Shaping a minibinder against a bacterial dodecin domain-containing protein

The starting design is an 86-residue minibinder that lies against a bacterial dodecin domain-containing protein, meeting it with one strand and two helices. All structures and binding changes here are computed, with predicted interfaces scored in place of lab measurements.

Target sequence: MANVEKVIEVVAQSEKSWEDAAREAVRVASTSLRNLSSISVKNFEATIQGGEITAYRVRAEISFALDSVEGEKGQHLPRTGSGLG

Starting design: ESEEEEENEDGTYILRFPKDPEARRAALAPLDIDPELAQELYEAMIELITSGPENAPPEIRARYREAHARFIRLVLERLRARAAAS

Predicted structure:
């Protein structure tokens, strides 16, 4: 029995730190996407200007599970196809 | 905005820190950054992120803070040294 998930790539940025950038990415994704299951960081970057860090950037993949049965409100369909529904 | 030309507007450097250890070593090689320090930072950062903000133990956060500060300080020091030599 397989689980199906969608994966999107996101980039988050912070003036403070990579931790803050990553935290913000998770927080925003949690409000915009349902069934978040994992985050996988691809890389970190920093922009340095004039001897100072001006931006911390995180690239990550966020995965979330699809709503398999109830996502469409199409519950006219039998729940097992055999039970009919 | 318009005043960046008077300082060193060409001082922009993109520090790359990929997740792959070999790529990360290559990206950091020009700055002569200790690979063990980079690895320590990566592991602490990933542990923080994957634990979730509510589940990260205080010692993990402290480890990340120390590794992060040390790594960034070294990077900036190396970049300043290169600018001074030019």
């Amino acid at each position: 029995m397989a689980n199906v998930e969608k994966v999107i790539e996101v980039v988050a940025q912070s003036e403070k730190s990579w931790e803050d950038a990553a935290r913000e990415a998770v927080r925003v994704a949690s409000t915009s996407l349902r069934n978040l299951s994992s985050i996988s960081v691809k890389n970190f970057e920093a922009t340095i200007q004039g001897g100072e860090i001006t931006a911390y950037r995180v690239r990550a993949e966020i995965s979330f599970a699809l709503d398999s049965v109830e996502g469409e409100k199409g519950q006219h369909l039998p729940r097992t196809g055999s039970g009919l529904g | 905005e318009s005043e960046e030309e008077e300082e060193n507007e060409d001082g922009t450097y993109i520090l790359r820190f990929p997740k792959d250890p070999e790529a990360r070593r290559a990206a950091l090689a020009p700055l002569d950054i200790d690979p063990e320090l980079a690895q320590e930072l990566y592991e602490a950062m990933i542990e923080l992120i994957t634990s979730g903000p509510e589940n990260a133990p205080p010692e993990i956060r402290a480890r990340y803070r120390e590794a992060h500060a040390r790594f960034i300080r070294l990077v900036l020091e190396r970049l300043r040294a290169r600018a001074a030599a030019s």

The binder's first strand pairs with a target strand. Binder Tyr13, Leu15 and Phe17, along with Lys19 in the following loop, make backbone hydrogen bonds to target Ile48, Ala46, Phe44 and Lys42, respectively. The binder's second and third helices cover a hydrophobic surface that includes target Trp18, Phe44 and Ile48, and reach the charged target residues Glu19 and Arg23. Each variant is made from the best design so far and compared with it, and its mutations are carried forward only if it is superior by the score.

What does Lys19Tyr do in the loop after the binder's strand? It is predicted to diminish binding. The lysine lies against target Lys42 and shares a backbone hydrogen bond with it. With tyrosine, the binder cannot be placed reliably on the target, so there are no new contacts to explain the loss.

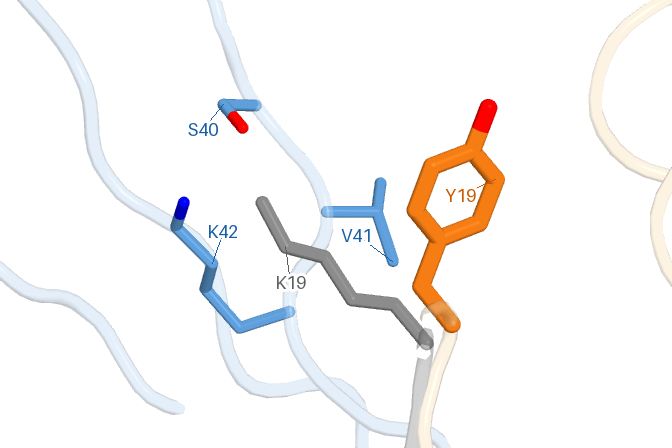
Lys19Tyr beside target Ser40, Val41 and Lys42, with the old side chain in gray, the new one in orange and the target's residues in blue. Throughout, dashed lines are the polar contacts of just the one model drawn; the text goes by what most predictions agree on, which may be fewer bonds.

How does Ile46Phe/Tyr64Leu/Phe71Leu fare across the two helices? Predicted affinity falls. Binder Phe46 keeps the isoleucine's contact with target Val41 but misses Phe44. The two leucines make no lasting contact, whereas Tyr64 hydrogen-bonds to the backbone of target Glu19 and Phe71 meets target Trp18. Leucine may lack the reach of these rings, though no one mutation can be blamed.

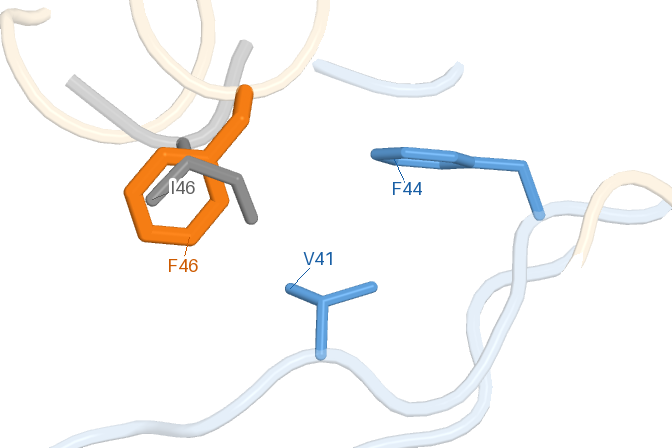
Ile46Phe next to target Val41 and Phe44.

What follows from Ile14Ser/Lys19Gln/Tyr64Ile? This variant is inferior by the score. The original residues, in the strand, loop and third helix, touch target Thr47, Lys42 and Glu19, respectively. The modelled complex is too uncertain to show which replacement matters.

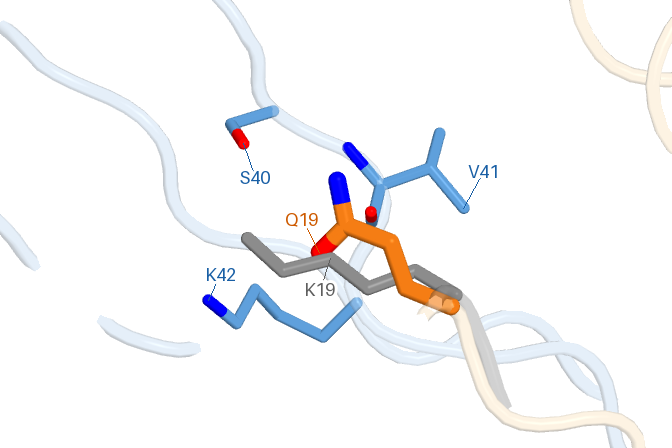
Lys19Gln with target Ser40, Val41 and Lys42.

Does Leu76Ile, in the third helix, make a difference? It is predicted to be neutral, so leucine stays. Leucine touches target Ile48 and Gly51, while isoleucine reaches only Gly51. The site appears to tolerate a differently branched hydrophobic side chain of the same size.

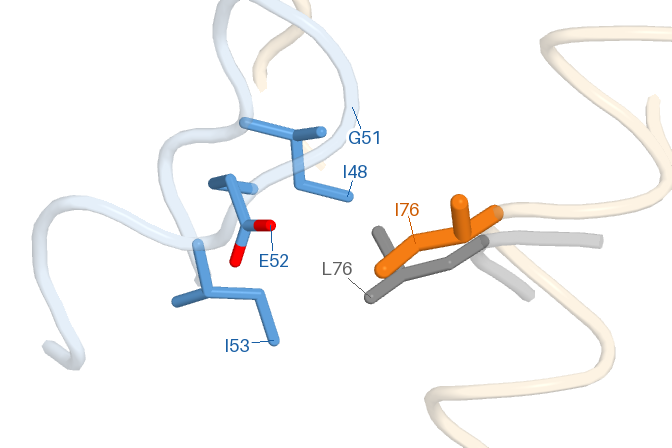
Leu76Ile among target Ile48, Gly51 and Ile53.

What about His68Asn/Ile72Tyr/Leu76Asn, along one face of that helix? The combination is predicted to be deleterious. Beforehand, binder His68 rests on target Trp18 and Tyr56, Ile72 on Trp18 and Ile53, and Leu76 on Ile48 and Gly51. Burying new polar groups on this surface may be costly, but the variant has no dependable placement against which to check that idea.

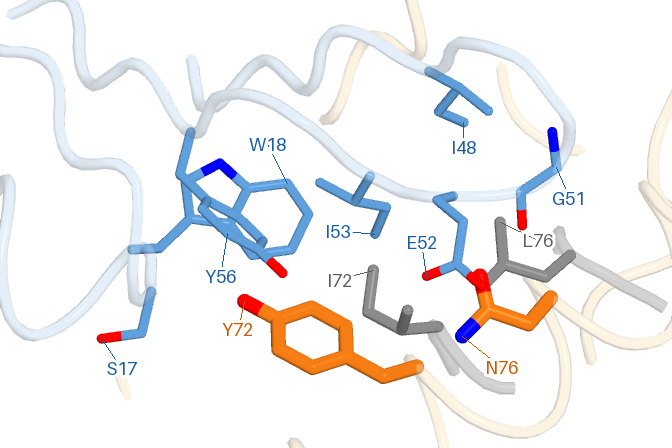
Ile72Tyr and Leu76Asn near target Trp18, Ile48, Gly51, Ile53 and Tyr56.

How does the design respond to Thr50Ile/Phe71Val/Leu79Asn? Its predicted affinity drops. In the second helix, Ile50 gains a contact with target Ile39. In the third, Val71 loses the phenylalanine's contact with target Trp18, and Asn79 only grazes target Ile48, which leucine covers. The lost hydrophobic packing plausibly outweighs the gain.

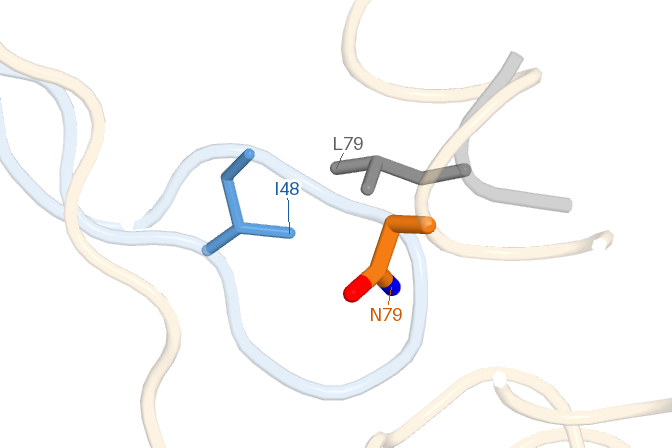
Leu79Asn beside target Ile48.

What comes of Asn8Ala/Tyr13Phe/Lys19Met, in and around the strand? These mutations are predicted to diminish binding. Binder Asn8 has no regular partner on the target, while Tyr13 and Lys19 hold the two ends of the strand pairing, at target Ile48 and Lys42. No trustworthy arrangement emerges for the variant, leaving the cause open.

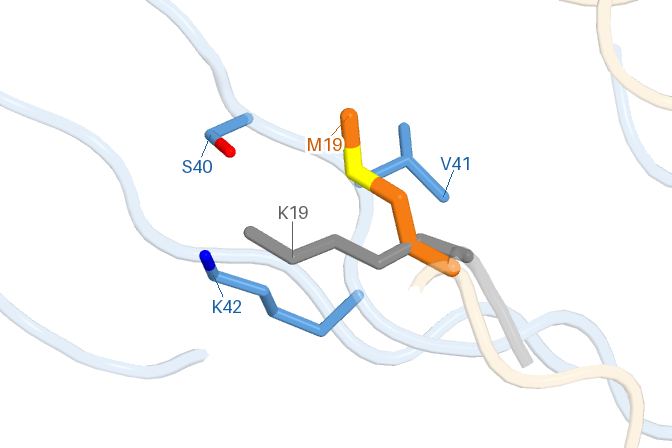
Lys19Met alongside target Ser40, Val41 and Lys42.

And His68Asn/Leu79Met/Arg80Leu, all in the third helix? Predicted affinity falls sharply. Binder His68 normally meets target Trp18 and Tyr56, Leu79 meets target Ile48, and Arg80 makes no consistent contact. The new contacts cannot be read with confidence. His68Asn has now appeared in two inferior variants, which casts suspicion on it without isolating it.

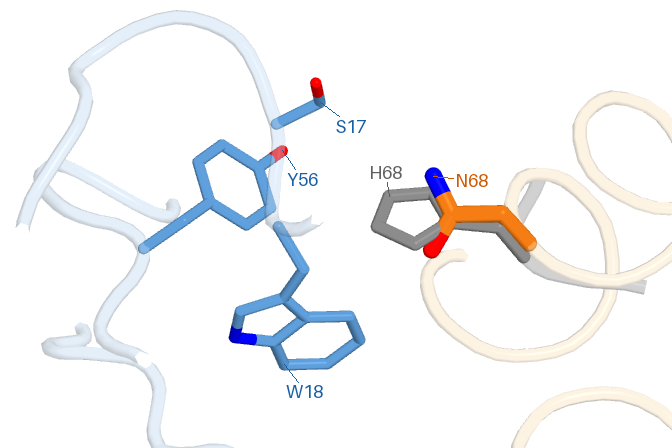
His68Asn with target Ser17, Trp18 and Tyr56.

What happens with Ile72Phe alone? It is predicted to boost binding and is carried forward. The isoleucine touches target Trp18 and Ile53, and phenylalanine keeps both while extending to Ala46 and Tyr56. Binder Tyr13 stops packing against target Ile48, but the larger nonpolar ring seems to more than compensate by filling this hydrophobic patch. The earlier tyrosine here came with a hydroxyl and two other mutations, so it says little about ring size.

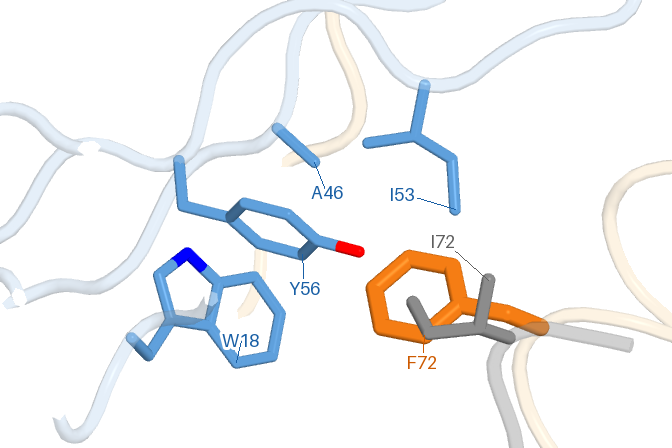
Ile72Phe among target Trp18, Ala46, Ile53 and Tyr56.

How does Ile46Ser affect the second helix? Predicted affinity is about the same, and the mutation is set aside. Isoleucine sits against target Val41 and Phe44, while serine only brushes them. That packing apparently contributes little, perhaps because other binder residues also cover target Phe44.

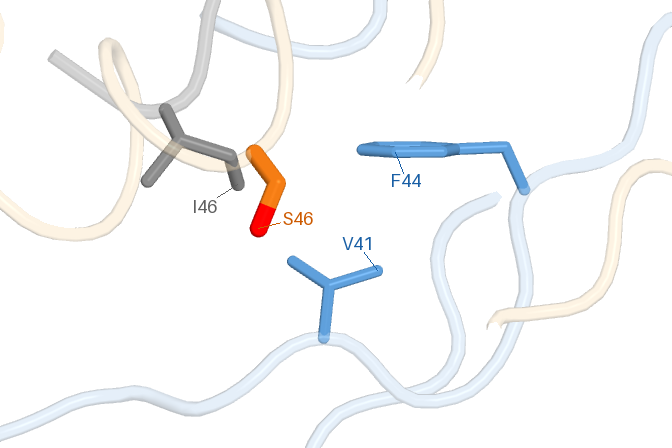
Ile46Ser facing target Val41 and Phe44.

Where does Phe17Leu/Tyr42Phe/Glu54Asp lead? It is superior by the score and becomes the best design so far. In the strand, Leu17 keeps the backbone bond to target Phe44 and the contact with Trp18, but gives up side-chain packing on Phe44. Binder Phe42 lies on target Phe44 as the tyrosine does, and Asp54, in a loop, forms a salt bridge with target Arg23 that the glutamate lacks. The charge pair or the removal of a hydroxyl near a nonpolar surface could help, but their shares cannot be separated.

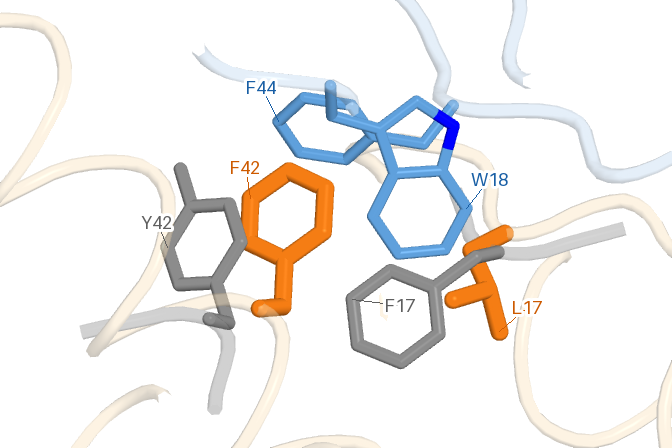
Phe17Leu and Tyr42Phe beside target Trp18 and Phe44.

What is the effect of Leu15Phe/Leu48His/Tyr64Arg? It is predicted to be strongly deleterious. In the best design so far, binder Leu15 pairs through its backbone with target Ala46, Leu48 leans on target Glu19, and Tyr64 has no stable contact. A bulkier strand residue and a new charge might disturb the binder's own packing, but the variant's position is too uncertain to tell.

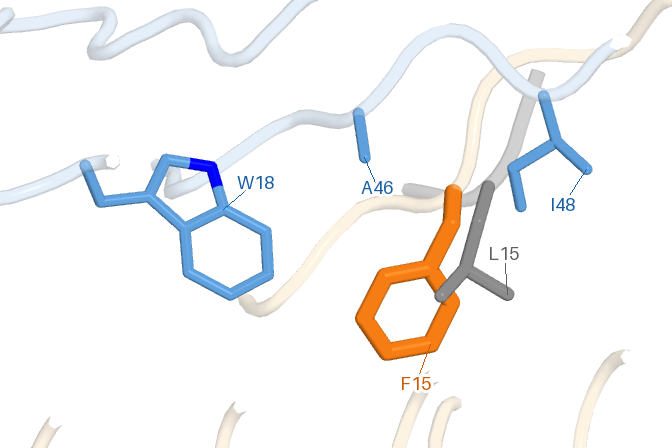
Leu15Phe near target Trp18, Ala46 and Ile48.

How does Thr12Phe/Leu15Ile/Phe72Val compare? It is far inferior by the score. Binder Phe12 touches target Thr47 and Gln49 but lacks the threonine's hydrogen bond to Gln49. Ile15 preserves the backbone bond to target Ala46 and adds a contact with Ile48. Val72 reaches only target Ile53, where phenylalanine also meets Trp18, Ala46 and Ile48. An underfilled patch and the missing hydrogen bond are both plausible causes.

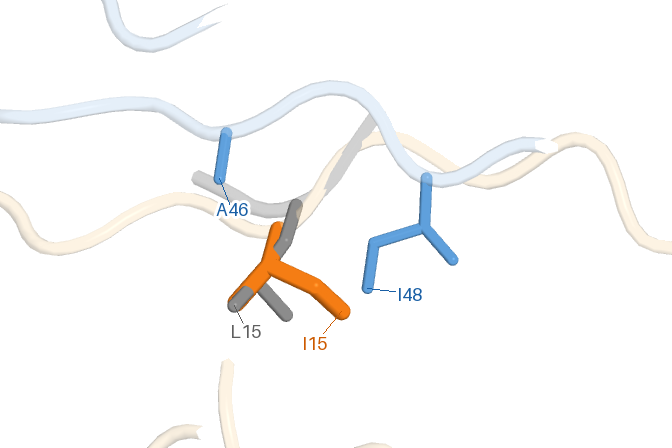
Leu15Ile next to target Ala46 and Ile48.

What does Met45Gly do in the second helix? Predicted affinity rises, and the glycine is kept. Methionine contacts target Trp18, Glu19 and Phe44, whereas glycine scarcely reaches Phe44. The contacts do not explain the gain, and glycine usually destabilizes a helix. One possibility is that removing the side chain lets the surrounding surfaces settle together.

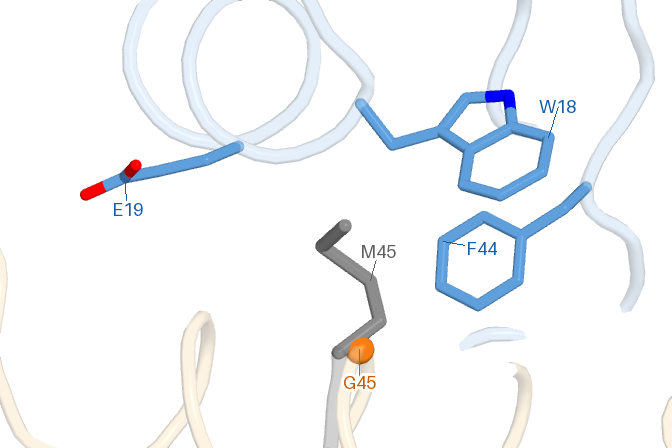
Met45Gly with target Trp18, Glu19 and Phe44.

What results from Lys19Glu/Ile46Ser/Ala67Leu? The set is predicted to be beneficial, and all three mutations go forward. The binder's new Glu19 retains the backbone bond and packing with target Lys42 and adds a salt bridge to it. Ser46 touches target Val41 but not Phe44, and position 67 stays out of steady contact. Nearby, binder Ile49 gains target Ile39 and Val41, and Thr50 bonds to the Ile39 backbone. Binder Arg61 loses both its salt bridge to target Glu19 and its like-charge approach to Arg23. Placing an opposite charge by target Lys42 is an appealing explanation, though Lys19Glu is not tested alone.

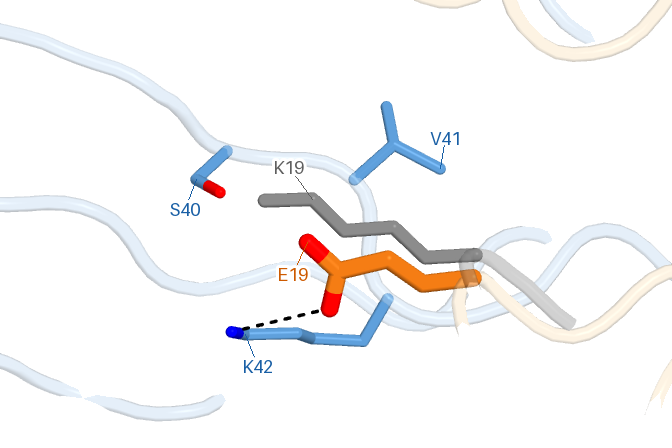
Lys19Glu beside target Ser40, Val41 and Lys42.

Does Ser2Pro/Thr50Arg/Phe72Met shift the balance? The variant is about level by the score and is not adopted. Position 2 makes no steady contact either way, and Arg50 trades the threonine's hydrogen bond to target Ile39 for a glancing touch. Met72 retains only target Ile53, while binder Leu15 and Leu17 gain packing on target Ala46 and Phe44. Those gains may compensate, so a long, flexible hydrophobic residue seems tolerable at 72 in this company.

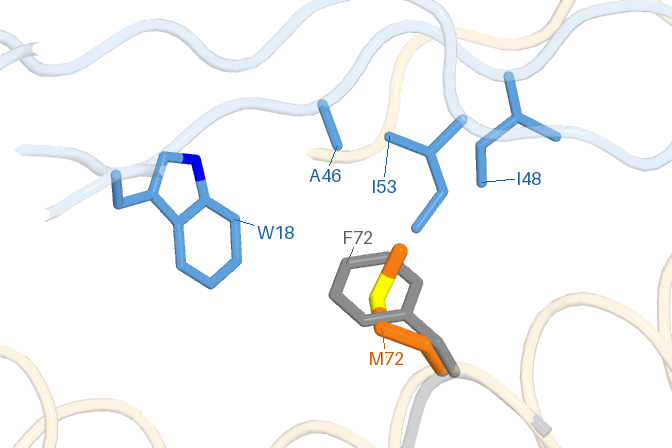
Phe72Met among target Trp18, Ala46, Ile48 and Ile53.

What about Leu15Val/Leu17Asn/Pro53Ser? Predicted affinity holds steady, and the best design so far stands. Both strand positions keep their backbone bonds, with Val15 adding packing on target Ala46 and Asn17 losing target Trp18. In the loop, Ser53 replaces proline's packing on target Arg23 with hydrogen bonds to target Glu19 and Arg23. Gains and losses may cancel while the strand pairing persists.

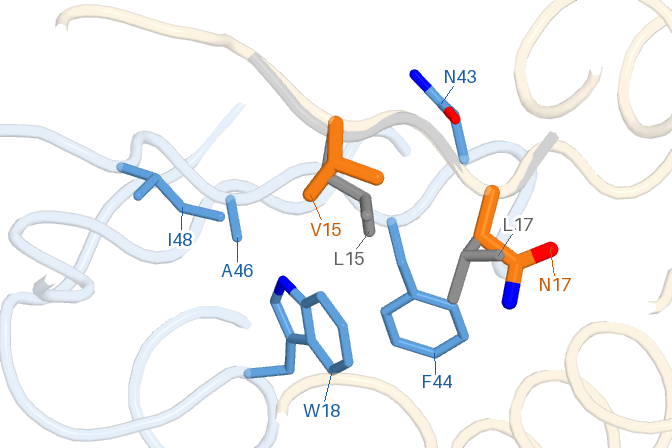
Leu15Val and Leu17Asn near target Trp18, Phe44, Ala46 and Ile48.

How does Leu48Arg fare in the second helix? It is predicted to be neutral, and leucine remains. Arginine lies against target Glu19 just as leucine does, but forms no salt bridge and brings its charge close to target Arg23. With both charges on this part of the target, attraction and repulsion may offset each other.

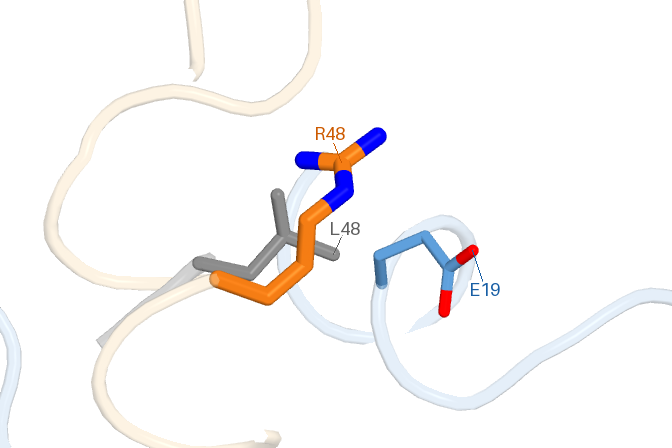
Leu48Arg against target Glu19.

What does Tyr64Ile do by itself? It is predicted to diminish binding greatly. At this stage the tyrosine rests on target Trp18, while isoleucine finds no lasting partner. Binder Leu17 also loses target Trp18, and Thr12 loses Gln49, although Tyr13 and Ile14 pick up other contacts. Such distant changes suggest that the tyrosine helps set how the whole binder sits.

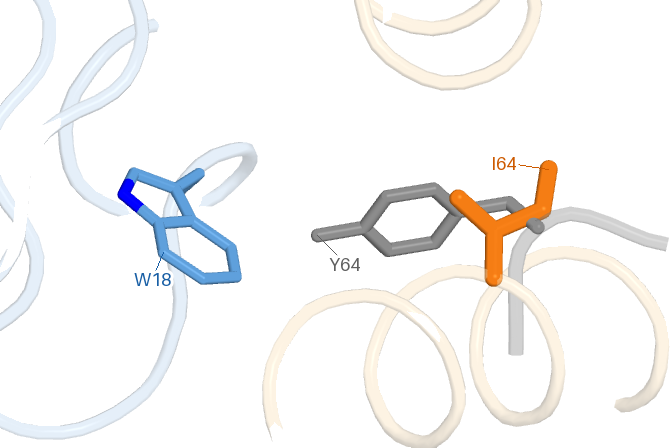
Tyr64Ile beside target Trp18.

The best design overall is the one reached with Lys19Glu/Ile46Ser/Ala67Leu. In full it carries Phe17Leu/Lys19Glu/Tyr42Phe/Met45Gly/Ile46Ser/Glu54Asp/Ala67Leu/Ile72Phe. It is far superior to the start by the score, and its interface is predicted with confidence.

Final design: ESEEEEENEDGTYILRLPEDPEARRAALAPLDIDPELAQELFEAGSELITSGPDNAPPEIRARYRELHARFFRLVLERLRARAAAS

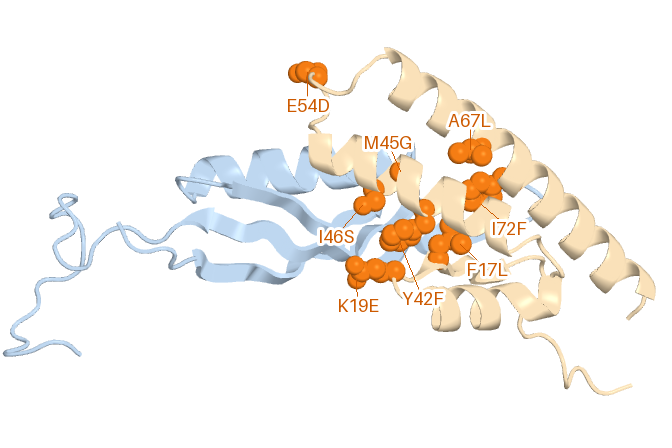
The final complex, with the target in pale blue, the binder in pale orange and the side chains that differ from the start as orange spheres.

Against this target, the predictions favor a binder strand whose positions 13, 15 and 17, with loop position 19, bond to the backbone of target Ile48, Ala46, Phe44 and Lys42. Side chains at 15 and 17 have some freedom. Polar contacts complete the pairing in the best design: Thr12 with target Gln49, Arg16 with target Glu45, and an acidic residue at 19 with target Lys42.

On the helices, the predictions favor aromatic and hydrophobic cover for target Trp18, Phe44, Ile48 and Ile53. Single mutations support Phe72 and Tyr64 over isoleucine, and glycine over methionine at 45, while serine suffices at 46. Binder Leu41, Phe42, Ile49, His68, Leu76 and Leu79 supply much of the remaining packing, though their individual worth is less certain.

The predictions argue against replacing binder Tyr64 and against tyrosine at 19. On the weaker evidence of combined mutations, they also discourage glutamine or methionine at 19, a smaller residue at 71, valine at 72, and asparagine at 68, 76 or 79, where the third helix meets the target's hydrophobic surface.